Biochemist: The target is a formyltransferase family protein from Campylobacter coli: MKFKKYIVVGESRVALKCQKVLENFFNDKVELIKSIDAKDEILNAFKDCLIISVHNRYIFKAPCIEKNTIINCHSALLPKHKGMNARIWAIYEGDEKSGITWHKVDYGIDTGDILVQKEIDIDETTTSLKLLNLQHELAANSLQECLENYFKNKTTKQNNKNGGGDITIKRICQMEVI

The starting design is a 70-residue minibinder: MMSEEEKEKRRKILEELERLQEEAAEASKKLEEAKKSGKASDADIADLKAKLREKNREAALYEALLEALQ

The two are predicted to dock like this:
């Protein structure tokens, strides 16, 4: 039950909050790498690390995934809304609920085993920014539970039968600005 | 590094996003006023909710387009 290093990859205040949660949980130093500064030369060099990804656009590659434990927070109730802009698609499609999912990173996009899910109700007043703020609060507030579930091997496998991995990206690409 | 064409496209999208956000704020205010008055029918409230949802949906679309240009 130990890692050589603890790392947060992410942006904004939520990444700082998650860094603090990790520092408290492990009583150890935690490195913060901003998403905009993340690159293969840095991330693929880590070995035997725990990496927490939150508010992060960098895509982890096989060398990093194979050598480390990576846990990501996705801005949807997986398996729904895999891929980019899940927050925006929940609002666009008129969903009644959104949320966050902490999951293990495997080679697929948002396909790994689920550690924690937290729901957020959406109504007509819910803007993209309001939902973002709610998701970030839930992410920070649920990371301790996520870590506890990880060490207890308490996970839920995702149902990947629907093949929805890139649907969100394709919908954005197919839309035209008028 | 964005081209001048991409900068202009981004500027137009941002202007539209700001307009939609202002319209959403106005729709939200009208909805709250109708709820507080107690005189609006259920149909009137539903219509105002639909308008607010439409504005927030349109704004979210423009946010996605803006992010795609970054």
């Amino acid at each position: 039950m130990k890692f050589k290093k603890y790392i947060v990859v992410g942006e904004s205040r939520v990444a700082l909050k998650c860094q603090k949660v990790l520092e408290n949980f492990f009583n150890d130093k935690v490195e913060l790498i901003k998403s905009i500064d993340a690159k293969d030369e840095i991330l693929n060099a880590f070995k035997d690390c725990l990496i927490i990804s939150v508010h992060n656009r960098y895509i982890f590659k096989a060398p990093c995934i194979e050598k480390n434990t990576i846990i990501n927070c996705h801005s949807a109730l997986l398996p729904k809304h895999k891929g980019m802009n899940a927050r925006i698609w929940a609002i666009y499609e008129g969903d009644e609920k959104s949320g966050i999912t902490w999951h293990k990173v495997d080679y697929g996009i948002d396909t790994g085993d689920i550690l924690v899910q937290k729901e957020i109700d959406i109504d007509e007043t819910t803007t993209s920014l309001k939902l973002l703020n709610l998701q970030h609060e839930l992410a920070a507030n649920s990371l301790q539970e996520c870590l506890e579930n990880y060490f207890k091997n308490k996970t839920t496998k995702q149902n990947n039968k629907n093949g929805g991995g890139d649907i969100t990206i394709k919908r954005i690409c197919q839309m035209e600005v008028i | 590094m964005m081209s001048e064409e991409e900068k202009e496209k981004r500027r137009k999208i941002l202007e539209e996003l700001e307009r939609l956000q202002e319209e959403a704020a106005e729709a939200s205010k009208k909805l709250e006023e109708a709820k507080k008055s107690g005189k609006a029918s259920d149909a009137d409230i539903a219509d105002l909710k639909a308008k607010l949802r439409e504005k927030n949906r349109e704004a979210a679309l423009y946010e996605a387009l803006l992010e795609a240009l970054q």

Where do they meet?

Structural biologist: The binder's second helix lies across the target's Arg87, Ile88, Ile91 and Tyr92, between the stretch from Glu124 to Ser128 and the C-terminal tail. All the structures and outcomes here come from computation, and none has been checked by experiment.

Biochemist: Taking the start as the baseline, what does Asn56→Phe do?

Structural biologist: The binder's Asn56 hydrogen-bonds to the backbone of target Glu124. The variant is inferior by the score and has no reliable pose. A phenyl ring cannot make that bond, which may be the reason.

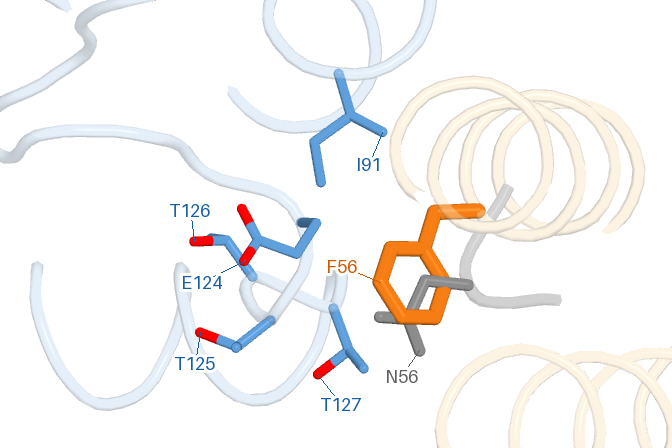
Asn56→Phe near target Ile91 and Glu124 to Thr127, with the old side chain gray, the new one orange and target residues blue. Dashes in these pictures mark polar contacts in a single prediction; the text counts only contacts that most of the models share.

Biochemist: And Lys49→Leu + Leu61→Val?

Structural biologist: Lys49 rests against the target's Glu124, and Leu61 against its Met175. This pair is inferior by the score. Its placement is uncertain, so contacts cannot tell us whether the lost charge or the shorter side chain matters.

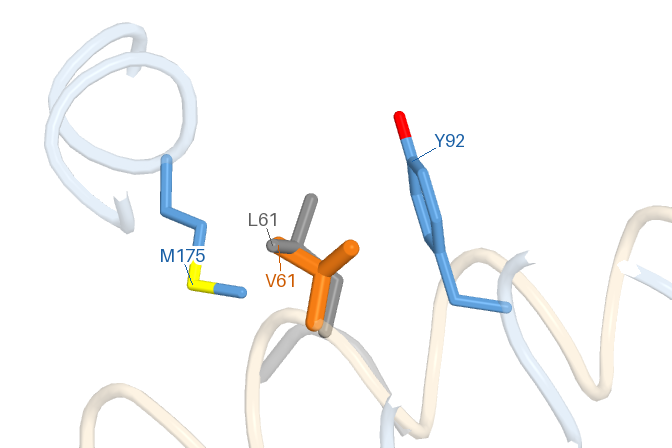
Leu61→Val with target Tyr92 and Met175.

Biochemist: What about Leu52→Ala?

Structural biologist: Leu52 sits against the target's Glu124 and Thr125. By the score, alanine is superior, and this becomes the baseline. Ala52 still touches Glu124, while the binder's Ser28 reaches Thr125 and its Tyr62 reaches target Ile178. Less bulk probably lets the polar loop settle against both helices.

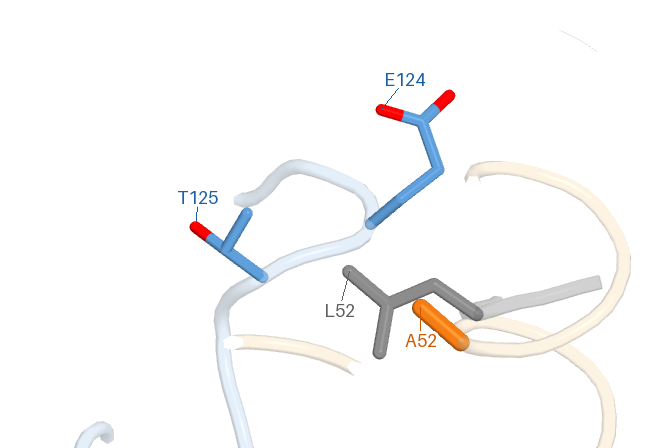
Leu52→Ala beside target Glu124 and Thr125.

Biochemist: How does Asn56→Asp + Ala64→His fare?

Structural biologist: Asn56 bonds to the target's Glu124 backbone and touches Thr127; Ala64 grazes its Ile88 and Ile172. The result is far inferior by the score, with no dependable pose. Aspartate beside an acidic loop could be responsible, as could a polar ring among isoleucines.

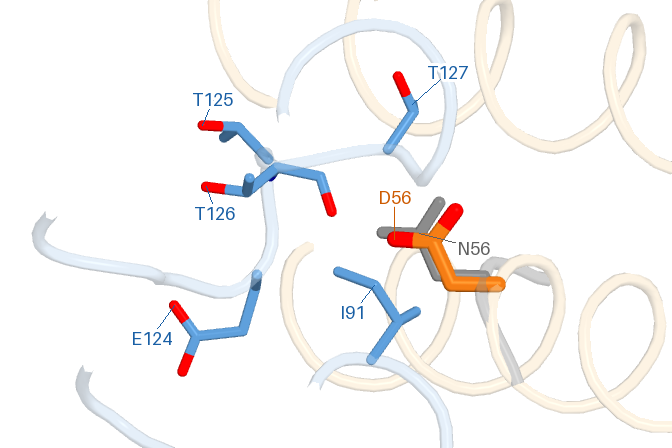
Asn56→Asp, overlaid on the earlier design's pose, with target Ile91 and Glu124 to Thr127.

Biochemist: What happens with Leu61→Lys + Leu65→Tyr?

Structural biologist: In this baseline, Leu61 lies on the target's Tyr92, and Leu65 on its Val177 and Ile178. The variant is superior by the score, so both substitutions carry forward. Lys61 keeps the Tyr92 contact and forms a salt bridge with target Glu176, to which Tyr65 also hydrogen-bonds. Both plausibly help by combining a nonpolar stem with a polar tip, though their shares are unknown.

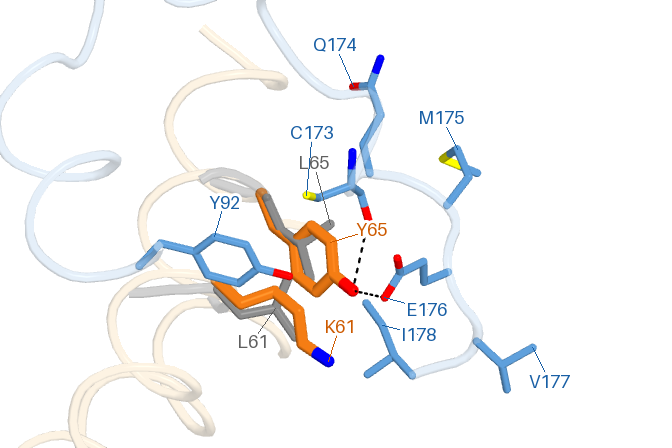
Leu61→Lys + Leu65→Tyr with target Tyr92 and Cys173 to Ile178.

Biochemist: And Ala52→Asp + Tyr62→Lys?

Structural biologist: Ala52 touches target Glu124, while Tyr62 now has no stable partner on the target. The score puts this variant far below the baseline, and its pose is unresolved. I suspect repulsion between Asp52 and Glu124, but Lys62 may contribute.

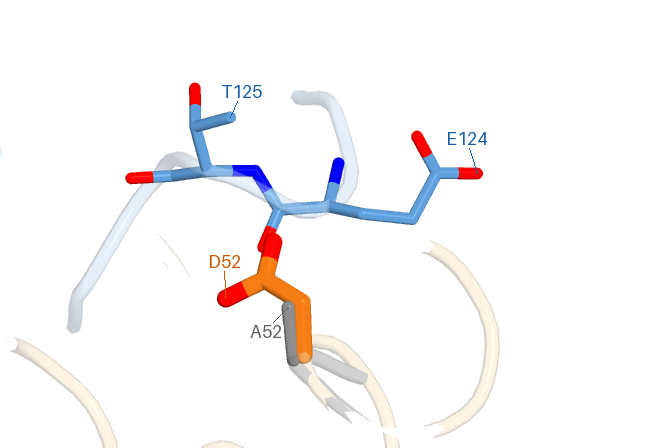
Ala52→Asp, overlaid on the earlier design's pose, beside target Glu124 and Thr125.

Biochemist: What comes of Glu32→Thr + Ala64→Leu?

Structural biologist: Glu32, on the first helix, touches the target's Thr125 and lies near its similarly charged Asp123. Ala64 only brushes target Ile88. Together the substitutions are superior by the score and join the baseline. Leu64 nestles against the target's Ile88, Trp89 and Tyr92, Thr32 removes the like-charge pairing, and the binder's Asn56 gains a bond to the target's Thr126 backbone. Better hydrophobic filling and less repulsion could each explain the gain.

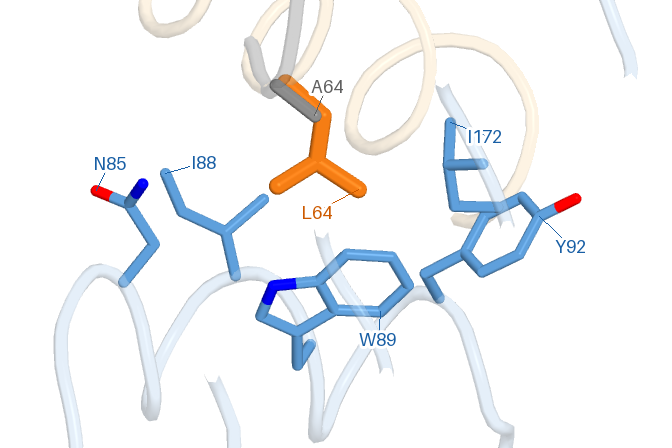
Ala64→Leu among target Asn85, Ile88, Trp89, Tyr92 and Ile172.

Biochemist: How about Arg53→Trp + Asn56→Leu?

Structural biologist: Arg53 leans on target Glu124, and Asn56 bonds to the backbone at Glu124 and Thr126. This variant is far inferior by the score. Trp53 spreads over the target's Ile122 to Glu124 and Leu56 still touches the loop, but the backbone bonds vanish. Nonpolar contact seems a poor replacement for polar partners here.

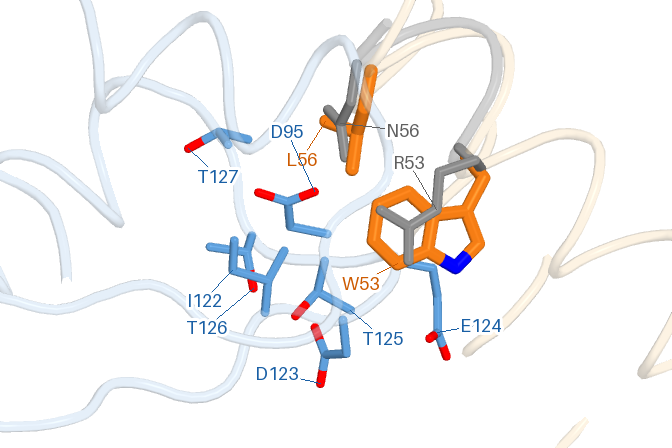
Arg53→Trp + Asn56→Leu with target Asp95 and Ile122 to Thr127.

Biochemist: And Ser28→Tyr + Tyr65→Leu?

Structural biologist: Ser28 touches the target's Thr125, and Tyr65 bonds to its Glu176. By the score the variant is about level, and the baseline stays. Tyr28 remains on Thr125, while Leu65 shifts to target Met175 and Val177. The tail may accept either kind of contact, unless the substitutions offset each other.

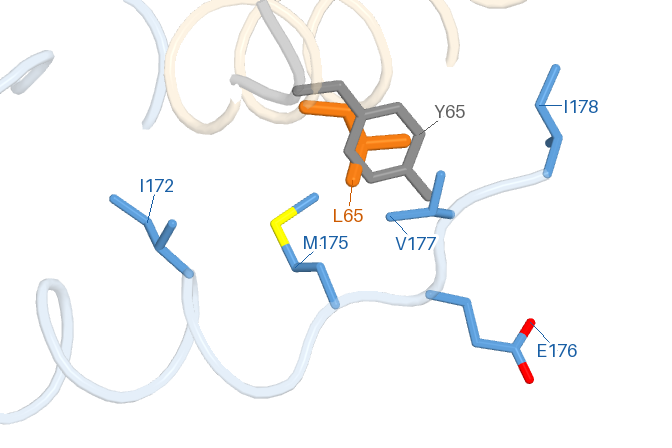
Tyr65→Leu with target Ile172 and Met175 to Ile178.

Biochemist: What does Asn56→Tyr + Tyr65→Asn give?

Structural biologist: Asn56 holds the target backbone at Glu124 and Thr126, and Tyr65 engages its Glu176. The exchange proves inferior by the score. Tyr56 bonds to the Glu124 backbone but not Thr126, and Asn65 moves to target Val177 and Ile178. The binder's Leu31 and Ala52 lose their loop contacts, so the larger ring may be displacing the loop.

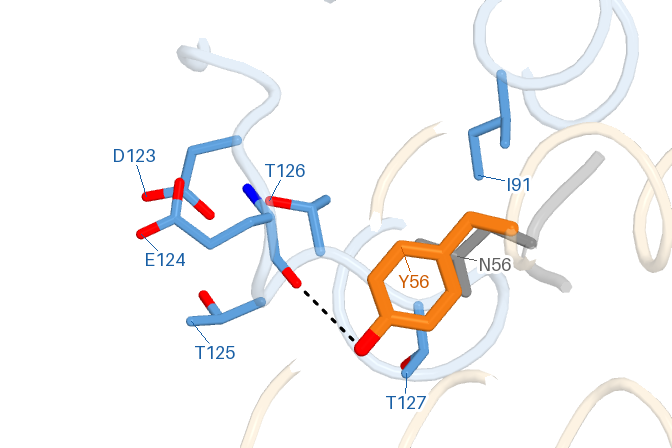
Asn56→Tyr with target Ile91 and Asp123 to Thr127.

Biochemist: What about Glu63→Ser alone?

Structural biologist: Glu63 forms a salt bridge with the target's Arg87, hydrogen-bonds to Ser128 and touches Ile88. Serine is far inferior by the score. Only the Ile88 contact survives, suggesting that this position needs the reach and charge of glutamate.

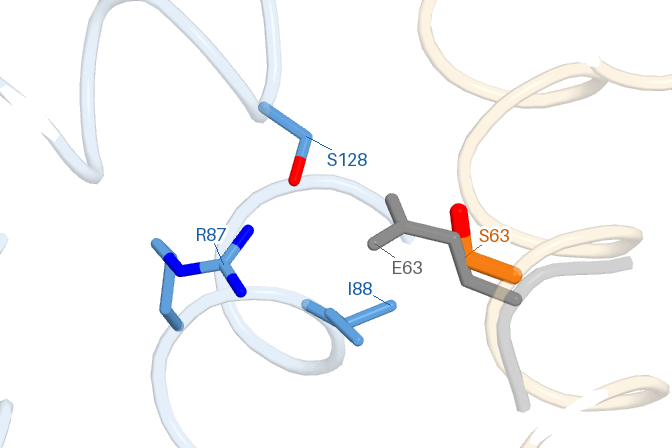
Glu63→Ser with target Arg87, Ile88 and Ser128.

Biochemist: And Leu31→Phe + Arg53→Lys?

Structural biologist: Both residues contact target Glu124, and Leu31 also meets Thr125. The score ranks the variant as inferior. Phe31 keeps only Thr125, and Lys53 hardly reaches Glu124. A looser fit on that glutamate may be the cost, although the binder's Lys49 gains a salt bridge to it.

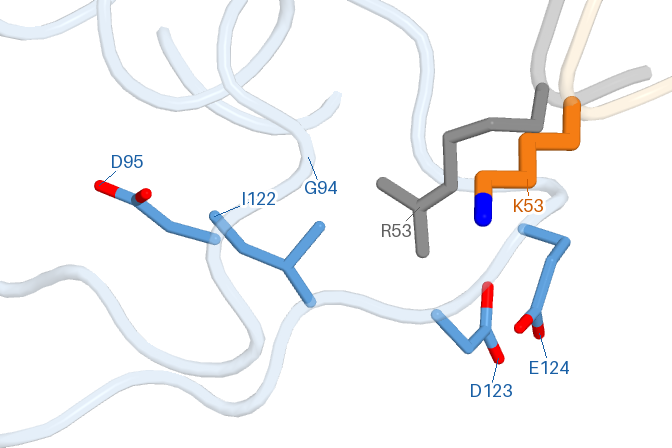
Arg53→Lys near target Gly94, Asp95 and Ile122 to Glu124.

Biochemist: How does Arg57→Leu + Lys61→Met compare?

Structural biologist: The binder's Arg57 and Lys61 both lie against target Tyr92; Arg57 hydrogen-bonds to it, and Lys61 pairs with target Glu176. The variant comes out far inferior by the score. Both new side chains still touch Tyr92, but the hydrogen bond and salt bridge are gone. Covering the ring is apparently not enough.

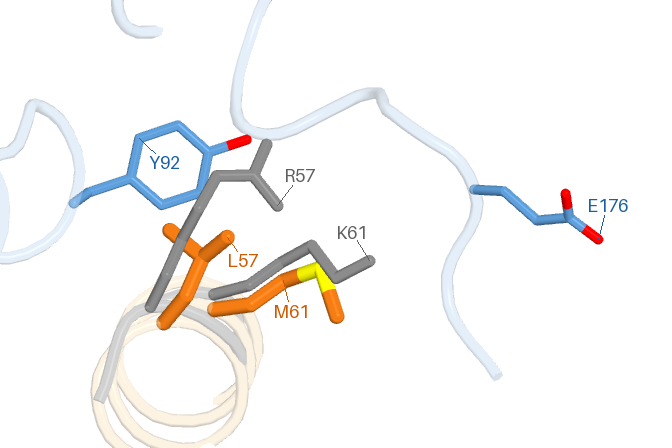
Arg57→Leu + Lys61→Met with target Tyr92 and Glu176.

Biochemist: What does Asn56→Asp do by itself?

Structural biologist: It replaces the amide that bonds to the target's Glu124 and Thr126 backbone. By the score it is far inferior. Asp56 merely skims the loop, and the binder's Ser28, Leu31 and Ala52 lose contact there too. Aspartate has nearly the same shape but cannot donate a side-chain hydrogen bond, and its charge probably repels Glu124. This substitution could account for much of the earlier drop alongside Ala64→His.

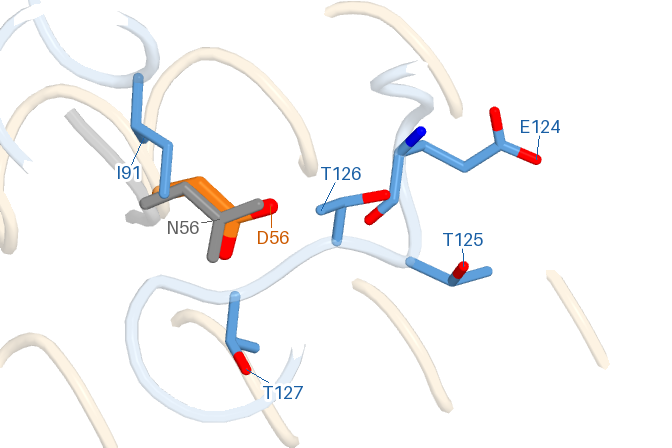
Asn56→Asp with target Ile91 and Glu124 to Thr127.

Biochemist: And Thr32→Tyr + Leu64→Ser?

Structural biologist: Thr32 grazes the target's Thr125, while Leu64 sits against its Ile88, Trp89 and Tyr92. This pair is far inferior by the score. Tyr32 finds no lasting contact, and Ser64 scarcely touches Ile88. Uncovering the hydrophobic patch is the likelier cause, though neither substitution is isolated.

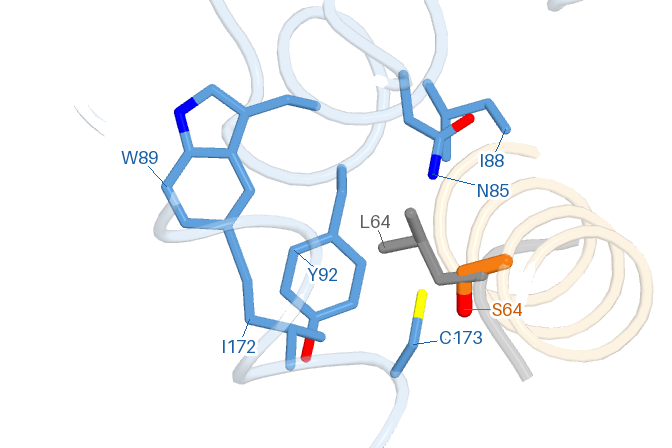
Leu64→Ser among target Asn85, Ile88, Trp89, Tyr92, Ile172 and Cys173.

Biochemist: What about Ile13→Phe + Arg57→Phe?

Structural biologist: Ile13 has no consistent target contact, and the binder's Arg57 both touches and bonds to target Tyr92. On the score, the variant is far inferior. Phe13 stays off the interface, and Phe57 meets Tyr92 without a hydrogen bond. That bond also disappears in the level Ser28→Tyr + Tyr65→Leu variant, so arginine's charge or reach may matter too. An effect of Phe13 on the fold remains possible.

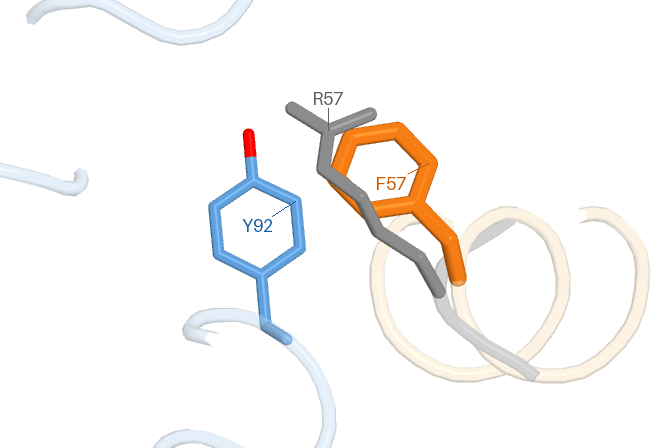
Arg57→Phe beside target Tyr92.

Biochemist: And Thr32→Asn + Arg53→Asp?

Structural biologist: Thr32 lightly touches the target's Thr125, and Arg53 rests on its Glu124. The outcome is far inferior by the score. Both replacements make only faint contact, the binder's Asn56 loses its bond to target Thr126, and its Arg57 leaves target Tyr92. Placing a carboxylate near the target's Asp123 and Glu124 probably unsettles the interface.

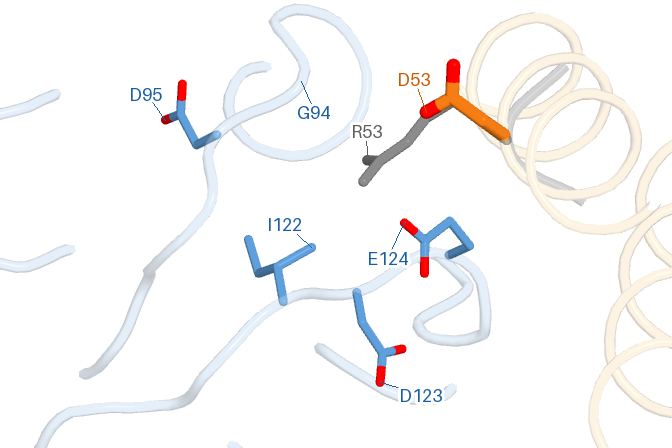
Arg53→Asp near target Gly94, Asp95 and Ile122 to Glu124.

Biochemist: Which design is best overall?

Structural biologist: The one carrying Glu32→Thr + Leu52→Ala + Leu61→Lys + Ala64→Leu + Leu65→Tyr. It is far superior to the start by the score, and its interface is predicted with confidence.

Its sequence is: MMSEEEKEKRRKILEELERLQEEAAEASKKLTEAKKSGKASDADIADLKAKAREKNREAAKYELYLEALQ

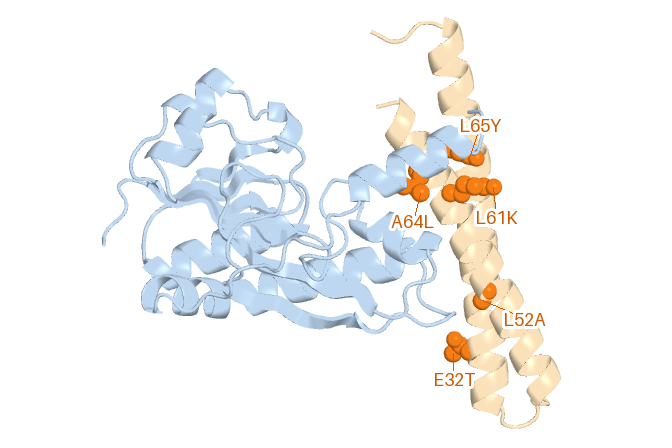
The whole final complex, with the target pale blue, the binder pale orange and side chains that differ from the start as orange spheres.

Biochemist: So what does this target want from a binder?

Structural biologist: The predictions favor a hydrophobic center with specific polar contacts around it. Binder Leu64 covers the target's Ile88, Trp89 and Tyr92, with Ala60 nearby on Ile91 and Tyr92. Binder Asn56 offers a compact, neutral amide to the backbone of target Glu124 and Thr126, and binder Glu63 reaches target Arg87 and Ser128. Those two have the clearest support from single substitutions, along with a small side chain at binder position 52.

Paired substitutions point to long, basic side chains: binder Arg53 by target Glu124, Arg57 on target Tyr92, and Lys61 between Tyr92 and Glu176. Position 65 appears to accept tyrosine or leucine against the target's tail.

The predictions argue against acidic residues at binder positions 32, 52, 53 and 56, which face the target's acidic loop. They also disfavor shrinking positions 63 and 64 to serine, and trading the polar groups at 56 and 57 for purely hydrophobic ones.